# Mutations in a minibinder against a Fusarium NYN domain-containing protein

## The target surface

The binder covers a patch of helices and an adjoining loop on an NYN domain-containing protein from the Fusarium sambucinum species complex. This surface mixes aromatic and aliphatic side chains with polar and positively charged ones. All structures and binding effects described here are computed, and none is measured.

Target sequence: MSVKNIYIDDSNLAIGGKTLHNRQATMPCAFWNYKISVLYANIMEQFHANEYETGHLHFYGADLDRNPQLGFLRANGLAYGYDCPRNGRGREKEADVVLAIDMIGHATMWSDIGMPCDIALVSGDGDFFPAVARALFFGSNVHVWSWRGSISQKFVRLETSLNDYPLHGVGQFSIHYLDPHLQQLTS

Starting binder sequence: SDRKDKMMKQMKVHLALFLMKYYGVDDPDSPDNEEKEKEVLEVMSEAIDEVEEELEENGEPDVDDEEFSKLVQDKFYEEMEKIMAEN

In silico complex, binder last:
Amino acid sequence: MSVKNIYIDDSNLAIGGKTLHNRQATMPCAFWNYKISVLYANIMEQFHANEYETGHLHFYGADLDRNPQLGFLRANGLAYGYDCPRNGRGREKEADVVLAIDMIGHATMWSDIGMPCDIALVSGDGDFFPAVARALFFGSNVHVWSWRGSISQKFVRLETSLNDYPLHGVGQFSIHYLDPHLQQLTS
Amino acid sequence: SDRKDKMMKQMKVHLALFLMKYYGVDDPDSPDNEEKEKEVLEVMSEAIDEVEEELEENGEPDVDDEEFSKLVQDKFYEEMEKIMAEN
């Protein structure tokens, strides 16, 4: 049994989903949103979570209020959300920084008491590589969830090298693509 | 030695990771990394040599490959951390 922590870069997920949806759709949408319940179920399946385990949801972004599922979860204490006041270039970087600080802070805390941690990062942004690497070297397992078109080659190389030669004391790393789940994810 | 050559080959699989982790390199494939690559490879080589010497001095030169790899990796991490702390 391990702690399951989920960190969602909301704008990365929503923008990529809209882009992919609109390439395939007869009627492109102006707004695209994802079903948190579907995302969560898929992440927990890849964690191999049992019925007693809960994934701790963390959302980061400037437009979190647009998602009524998140509003329900936050109101009931079932998800954490960091609301960026404005969605600008500098504000997007601040959301990423807060996400990375939370992820490493949690991974460090669990590592200090010798408890394994399973992390899901929902973003393909390579700016997260330093945080992912640190989490792995603390012994946490890391799962990156991304659209194929958004994944950083830093993560692809990391997965390849760790599969070719596992490092002692370093957690497992894997990439999961959202693309096959697009229809089920679409609100 | 054959053991050293095999261990170097295995550790080199992670050269890109080590460049990104220890030196903050954005593009590990860039030719601009030549000096950093040399530094990492030298630390790898020295870590292997030191483990081989210690095992010989302790009368244990025939430890299996899994234990040898663990000892080399631990030595490598220790040396990289020292270098980063000094810089």
């Amino acid at each position: 049994m391990s702690v399951k922590n989920i960190y969602i870069d909301d704008s990365n997920l929503a923008i990529g989903g809209k882009t992919l949806h609109n390439r395939q759709a007869t009627m492109p949408c102006a707004f695209w949103n994802y079903k948190i319940s579907v995302l969560y179920a898929n992440i927990m399946e890849q964690f191999h979570a049992n019925e007693y385990e809960t994934g701790h949801l963390h959302f980061y972004g400037a437009d979190l209020d647009r998602n009524p599922q998140l509003g329900f979860l936050r109101a009931n204490g079932l998800a954490y959300g960091y609301d960026c006041p404005r969605n600008g270039r500098g504000r997007e970087k601040e959301a990423d920084v807060v996400l990375a600080i939370d992820m490493i802070g949690h991974a460090t805390m669990w590592s200090d008491i010798g408890m394994p941690c399973d992390i899901a990062l929902v973003s393909g942004d390579g700016d997260f590589f330093p945080a992912v690497a640190r989490a792995l070297f603390f012994g946490s397992n890391v799962h990156v969830w991304s659209w194929r078109g958004s994944i950083s080659q830093k993560f692809v190389r990391l997965e390849t090298s760790l599969n070719d030669y596992p490092l002692h004391g370093v957690g497992q790393f894997s990439i999961h693509y959202l693309d096959p789940h697009l229809q089920q994810l679409t609100s | 030695s054959d053991r050293k050559d095999k261990m170097m080959k295995q550790m080199k699989v992670h050269l890109a990771l080590f460049l990104m982790k220890y030196y903050g390199v954005d593009d590990p494939d860039s030719p601009d990394n030549e000096e950093k690559e040399k530094e990492v490879l030298e630390v790898m080589s020295e870590a292997i040599d030191e483990v081989e010497e210690e095992l010989e001095e302790n009368g244990e030169p025939d430890v299996d490959d899994e234990e040898f790899s663990k000892l080399v990796q631990d030595k490598f991490y220790e040396e990289m951390e020292k270098i980063m702390a000094e810089n």

The binder has 87 residues, so every higher residue number below belongs to the target. Binder helix 1 lies across target Phe129, Phe137, Leu158 and Ser161, the following loop reaches Lys154 and Arg157, and helix 3 meets the target loop from Tyr165 to His168. Each trial is built on, and compared with, the best design so far, called the template.

## Helices 2 and 3

In trial 1, variant p.Met44Ile is predicted to be a compromised binder, and the template stands. Binder Met44, in helix 2, makes no persistent contact with the target, and the variant cannot be placed reliably. Contacts do not explain the loss, although a β-branched side chain may suit the binder's own fold less well.

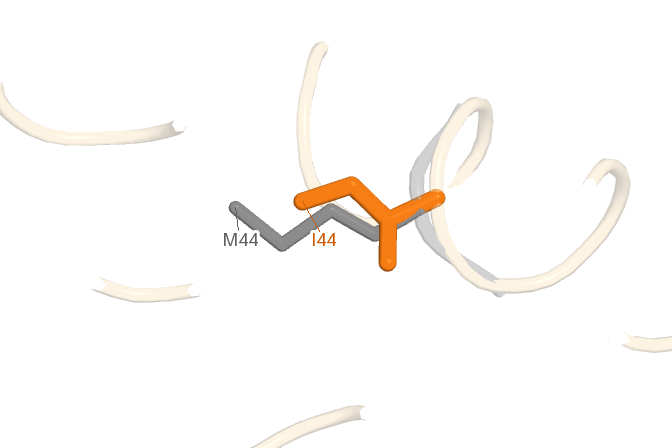
The p.Met44Ile variant laid onto the earlier pose, with the old side chain gray and the new one orange; target residues, blue in close-ups, are too distant to appear. Only one of the repeated predictions is pictured each time, with dashes for its possible hydrogen bonds; a bond that most other predictions lack is treated as absent in the text.

Once p.Gln73Leu is made in trial 2, the modelled interaction is undermined, so Gln73 stays. This helix 3 glutamine hydrogen-bonds to target Tyr165 and the His168 backbone while resting against Leu167 and His168. The leucine variant has no dependable pose, plausibly because its side chain cannot form those bonds.

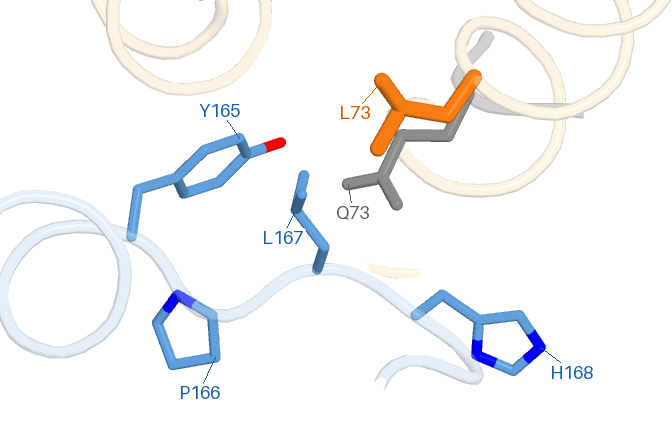
The p.Gln73Leu variant laid onto the earlier pose, beside target Tyr165, Pro166, Leu167 and His168.

## Helix 1 and the following loop

In trial 3, p.Asp29His is expected to leave binding about as it is, and is not adopted. Binder Asp29 forms a salt bridge with target Arg157, whereas histidine lies against Lys154; binder Ser69 also gains packing with Tyr165. The new contacts appear to offset the lost charge pair.

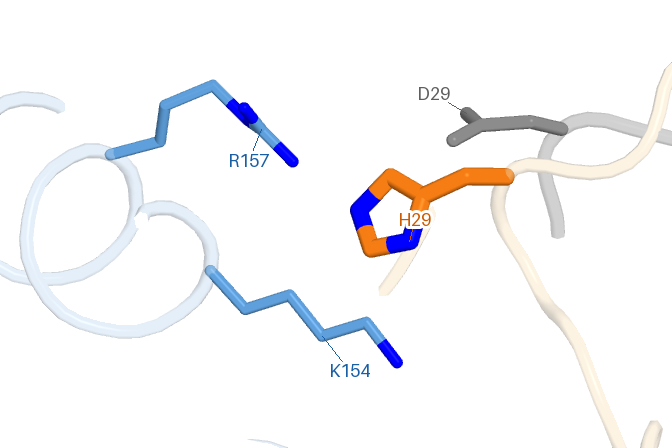
Mutation p.Asp29His near target Lys154 and Arg157, with the old binder laid onto the new pose.

The p.Asp5Glu + p.Ala16Pro + p.Asp29His variant of trial 4 is predicted to bind far better, and becomes the template. Binder position 5 has no lasting target contact before or after. Pro16 meets target Phe129, which Ala16 does not, and His29 trades the Arg157 salt bridge for contact with Phe129 and Lys154. Binder Pro28 also reaches Phe129, Met11 reaches Leu167, and Tyr77 hydrogen-bonds to the His168 backbone. Target Tyr165 loses its packing with His14 and its bond to Ser69. Gathering rings around Phe129 may bury that aromatic side chain more fully, but this trial cannot assign the gain to one mutation.

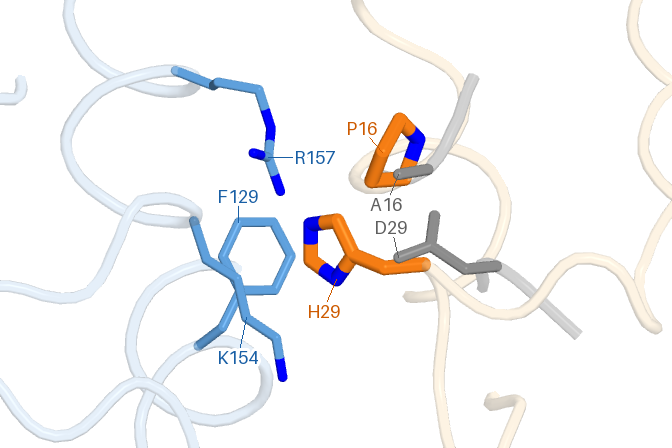
Mutations p.Ala16Pro + p.Asp29His near target Phe129, Lys154 and Arg157, with the old binder laid onto the new pose.

In trial 5, variant p.Lys21Trp is modelled as a severely compromised binder and is discarded. Binder Lys21 lies against target Phe137, presumably through its flexible hydrocarbon stem. No reliable pose emerges with tryptophan, whose rigid ring system may be too bulky for this space.

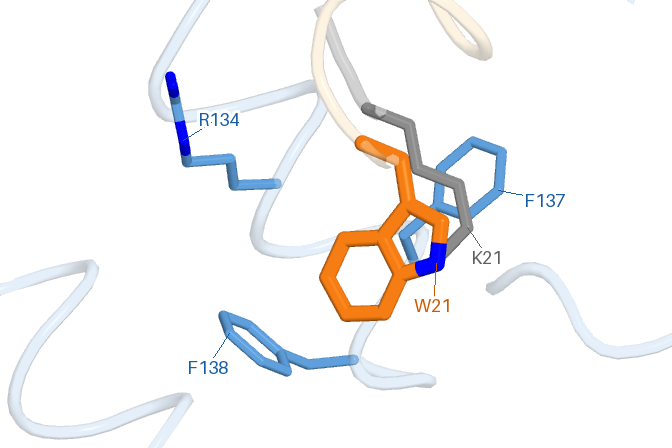
Mutation p.Lys21Trp with target Arg134, Phe137 and Phe138.

Once p.Phe18Leu is made in trial 6, the predicted interaction is strengthened, and the mutation joins the template. Binder Phe18 rests on target Leu167, while Leu18 only grazes Phe137. Binder Tyr77 gains packing against His168, and Met11 leaves Leu167. Because direct contact at position 18 decreases, the benefit may be indirect, with the smaller side chain letting helix 3 settle against the target loop.

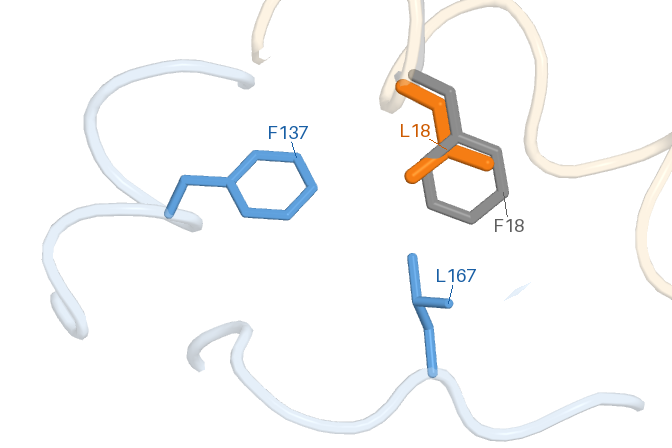
Mutation p.Phe18Leu with target Phe137 and Leu167.

In trial 7, p.His29Asp is expected to weaken binding greatly, so His29 is retained. The histidine contacts target Phe129 and Lys154, but the restored aspartate merely brushes Arg157. Binder Tyr77 also loses its packing with His168, while Met11 returns to Leu167. Histidine thus matters in this template despite being neutral in trial 3, perhaps because it now shares Phe129 with Pro16 and Pro28.

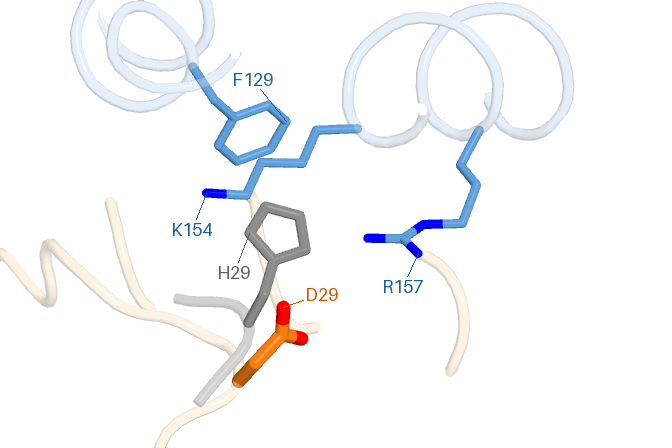
Mutation p.His29Asp with target Phe129, Lys154 and Arg157.

## Helix 3 and the loop after helix 1

The p.Gln73Ser variant of trial 8 is computed to bind far worse and is not kept. In the template, binder Gln73 hydrogen-bonds to the backbone of target Pro166 and His168 and lies against Leu167 and His168. Serine keeps only the His168 packing, and binder Asp74 loses its bond to that residue. New contacts of Leu18 with Phe137, Met20 with Phe129 and Ser69 with His168 do not compensate. Taken with the leucine result, this suggests that position 73 needs both reach and a polar tip.

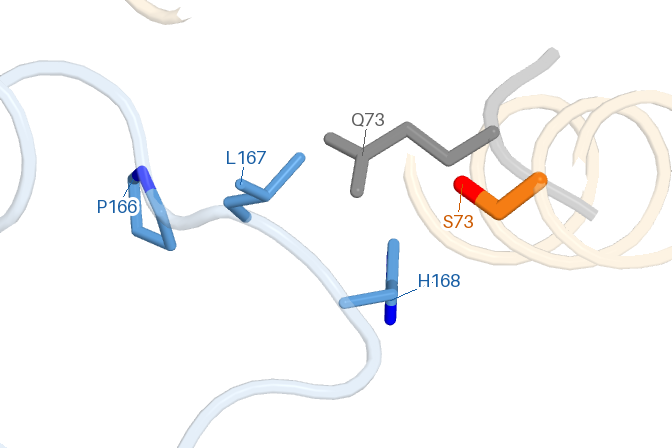
Mutation p.Gln73Ser with target Pro166, Leu167 and His168.

In trial 9, variant p.Gly24Glu + p.His29Glu + p.Tyr77Ser is predicted to be a much poorer binder, leaving the template unchanged. Beforehand, binder Gly24 skims target Arg134, His29 meets Phe129 and Lys154, and Tyr77 holds His168 through packing and a backbone hydrogen bond. The variant cannot be positioned with confidence. Removing two interface rings is a plausible cause, but the individual effects are unresolved.

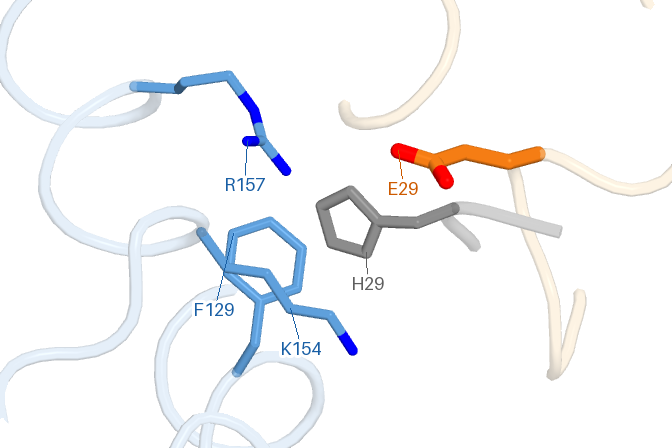
Mutation p.His29Glu with target Phe129, Lys154 and Arg157.

Once p.Lys6Leu + p.His29Asp + p.Val43Thr is made in trial 10, the modelled interaction is strongly undermined, and all three mutations are dropped. Binder positions 6 and 43 have no stable target contact in either form. Asp29 recovers the Arg157 salt bridge at the cost of Phe129 and Lys154. Binder Pro28 leaves Phe129 and Tyr77 leaves His168, although Met11 gains Leu167 and Met20 gains Arg134. The result agrees with trial 7, though the other two mutations may contribute.

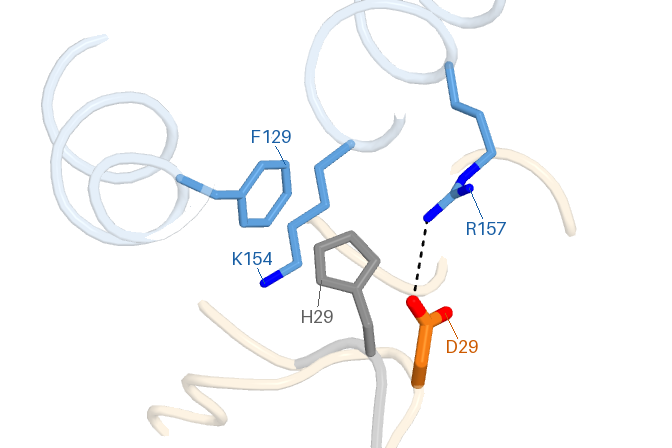
Mutation p.His29Asp, from the combined variant, with target Phe129, Lys154 and Arg157.

In trial 11, p.Tyr77Phe is expected to weaken binding, so the tyrosine stays. Without its hydroxyl, the binder's ring gives up the hydrogen bond and packing at target His168 and lies against Leu167 instead. Binder Lys70 picks up contact with His168, but this apparently cannot replace a directional bond to the target backbone.

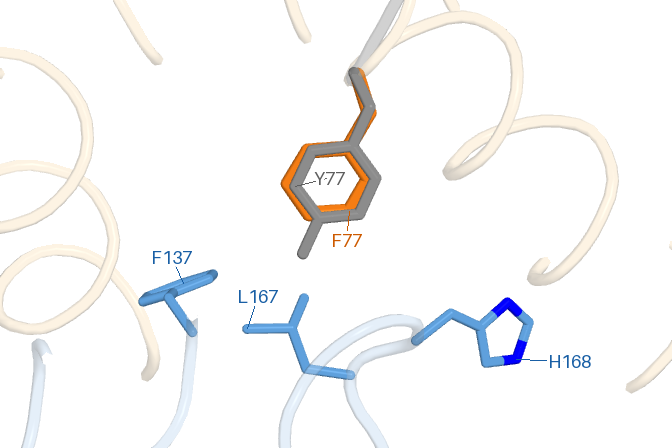
Mutation p.Tyr77Phe with target Phe137, Leu167 and His168.

The p.Gly24Asp variant of trial 12 is predicted to bind about equally and is not carried forward. Aspartate turns a glancing contact with target Arg134 into a salt bridge. Meanwhile, target His168 gains packing from binder Lys70 and loses its bond to Asp74. The new charge pair may only just repay that loss and the cost of shedding water.

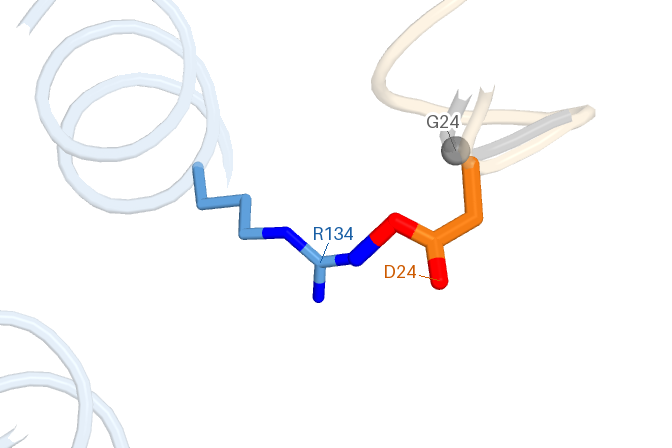
Mutation p.Gly24Asp with target Arg134.

## Helix 1 against the target helices

In trial 13, variant p.Met20Val is modelled as an improved binder and becomes the template. Binder Met20 sits against target Pro130 and Ala133; valine keeps both contacts and adds Arg134. A compact hydrophobic side chain may fit over these small residues well while surrendering less flexibility than methionine.

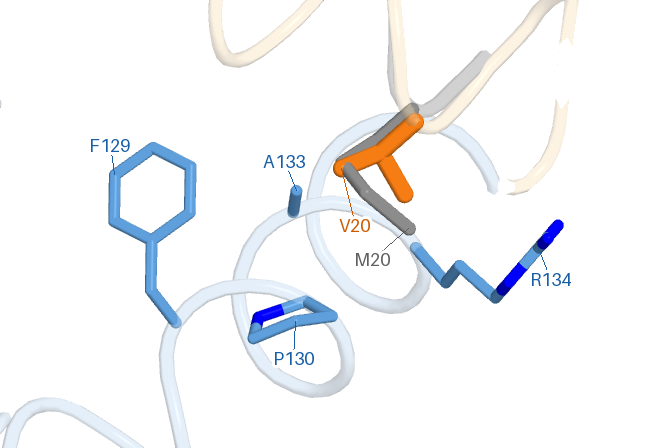
Mutation p.Met20Val with target Phe129, Pro130, Ala133 and Arg134.

Once p.Leu17Ala is made in trial 14, the predicted interaction is undermined, and Leu17 is retained. The binder's leucine spans target Phe129, Ala133, Phe137 and Leu158, whereas alanine reaches only Phe137. The truncation probably leaves a gap that new contacts of Met11 with Leu167 and Leu18 with Phe137 cannot make up for.

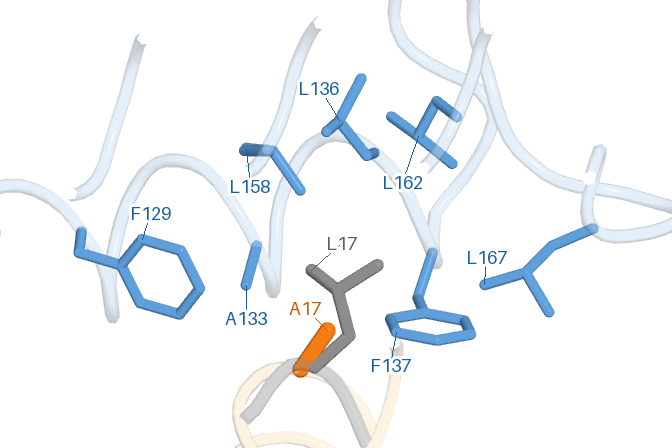
Mutation p.Leu17Ala among target residues including Phe129, Ala133, Phe137 and Leu158.

In trial 15, p.Pro16Phe is expected to weaken binding sharply and is rejected. Phenylalanine still touches target Phe129, but binder Pro28 loses that residue, and His29 loses both Phe129 and Lys154. The larger ring seems to crowd the binder loop away from the target.

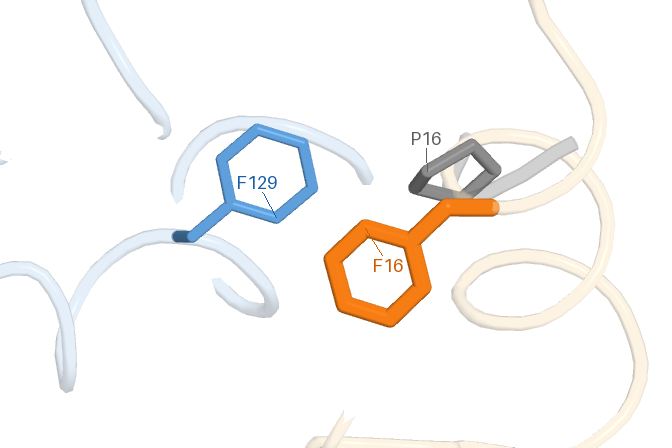
Mutation p.Pro16Phe with target Phe129.

## The whole interface

The best design is the template from trial 13, carrying p.Asp5Glu + p.Ala16Pro + p.Phe18Leu + p.Met20Val + p.Asp29His. It is predicted to bind far better than the starting design, with a confidently modelled interface.

Final binder sequence: SDRKEKMMKQMKVHLPLLLVKYYGVDDPHSPDNEEKEKEVLEVMSEAIDEVEEELEENGEPDVDDEEFSKLVQDKFYEEMEKIMAEN

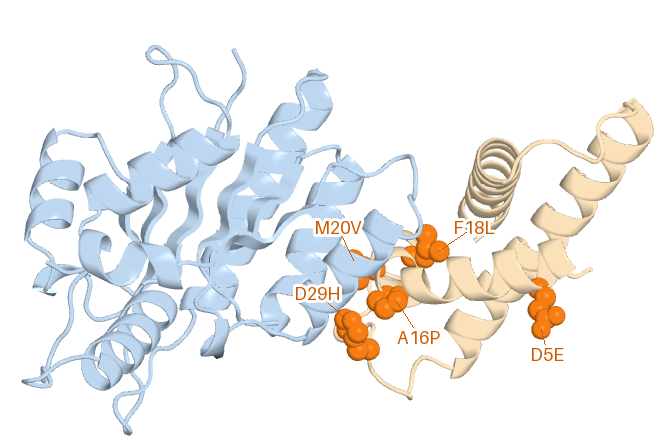
The final complex, with the target pale blue, the binder pale orange and side chains that differ from the start as orange spheres.

On the target helices, the predictions favor hydrophobic side chains of matched size: a full leucine at binder position 17, valine over methionine at 20, and leucine over phenylalanine at 18. Around target Phe129, they favor a compact Pro16 alongside Pro28 and His29. At the target loop, they favor long hydrogen-bonding side chains, Gln73 and Tyr77, that reach its backbone. Binder Gln10, Val13, His14 and Asp74 also contact the target but, like Pro28, are untested.

The predictions disfavor bulky aromatics at positions 16 and 21, truncation at 17 or 73, loss of the polar tip at 73 or 77, isoleucine at 44, and aspartate at 29 once the loop rests on Phe129. Salt bridges to target Arg134 or Arg157 bring no computed advantage in these trials; the preferred binder combines close packing on the helices with hydrogen bonds to the loop backbone.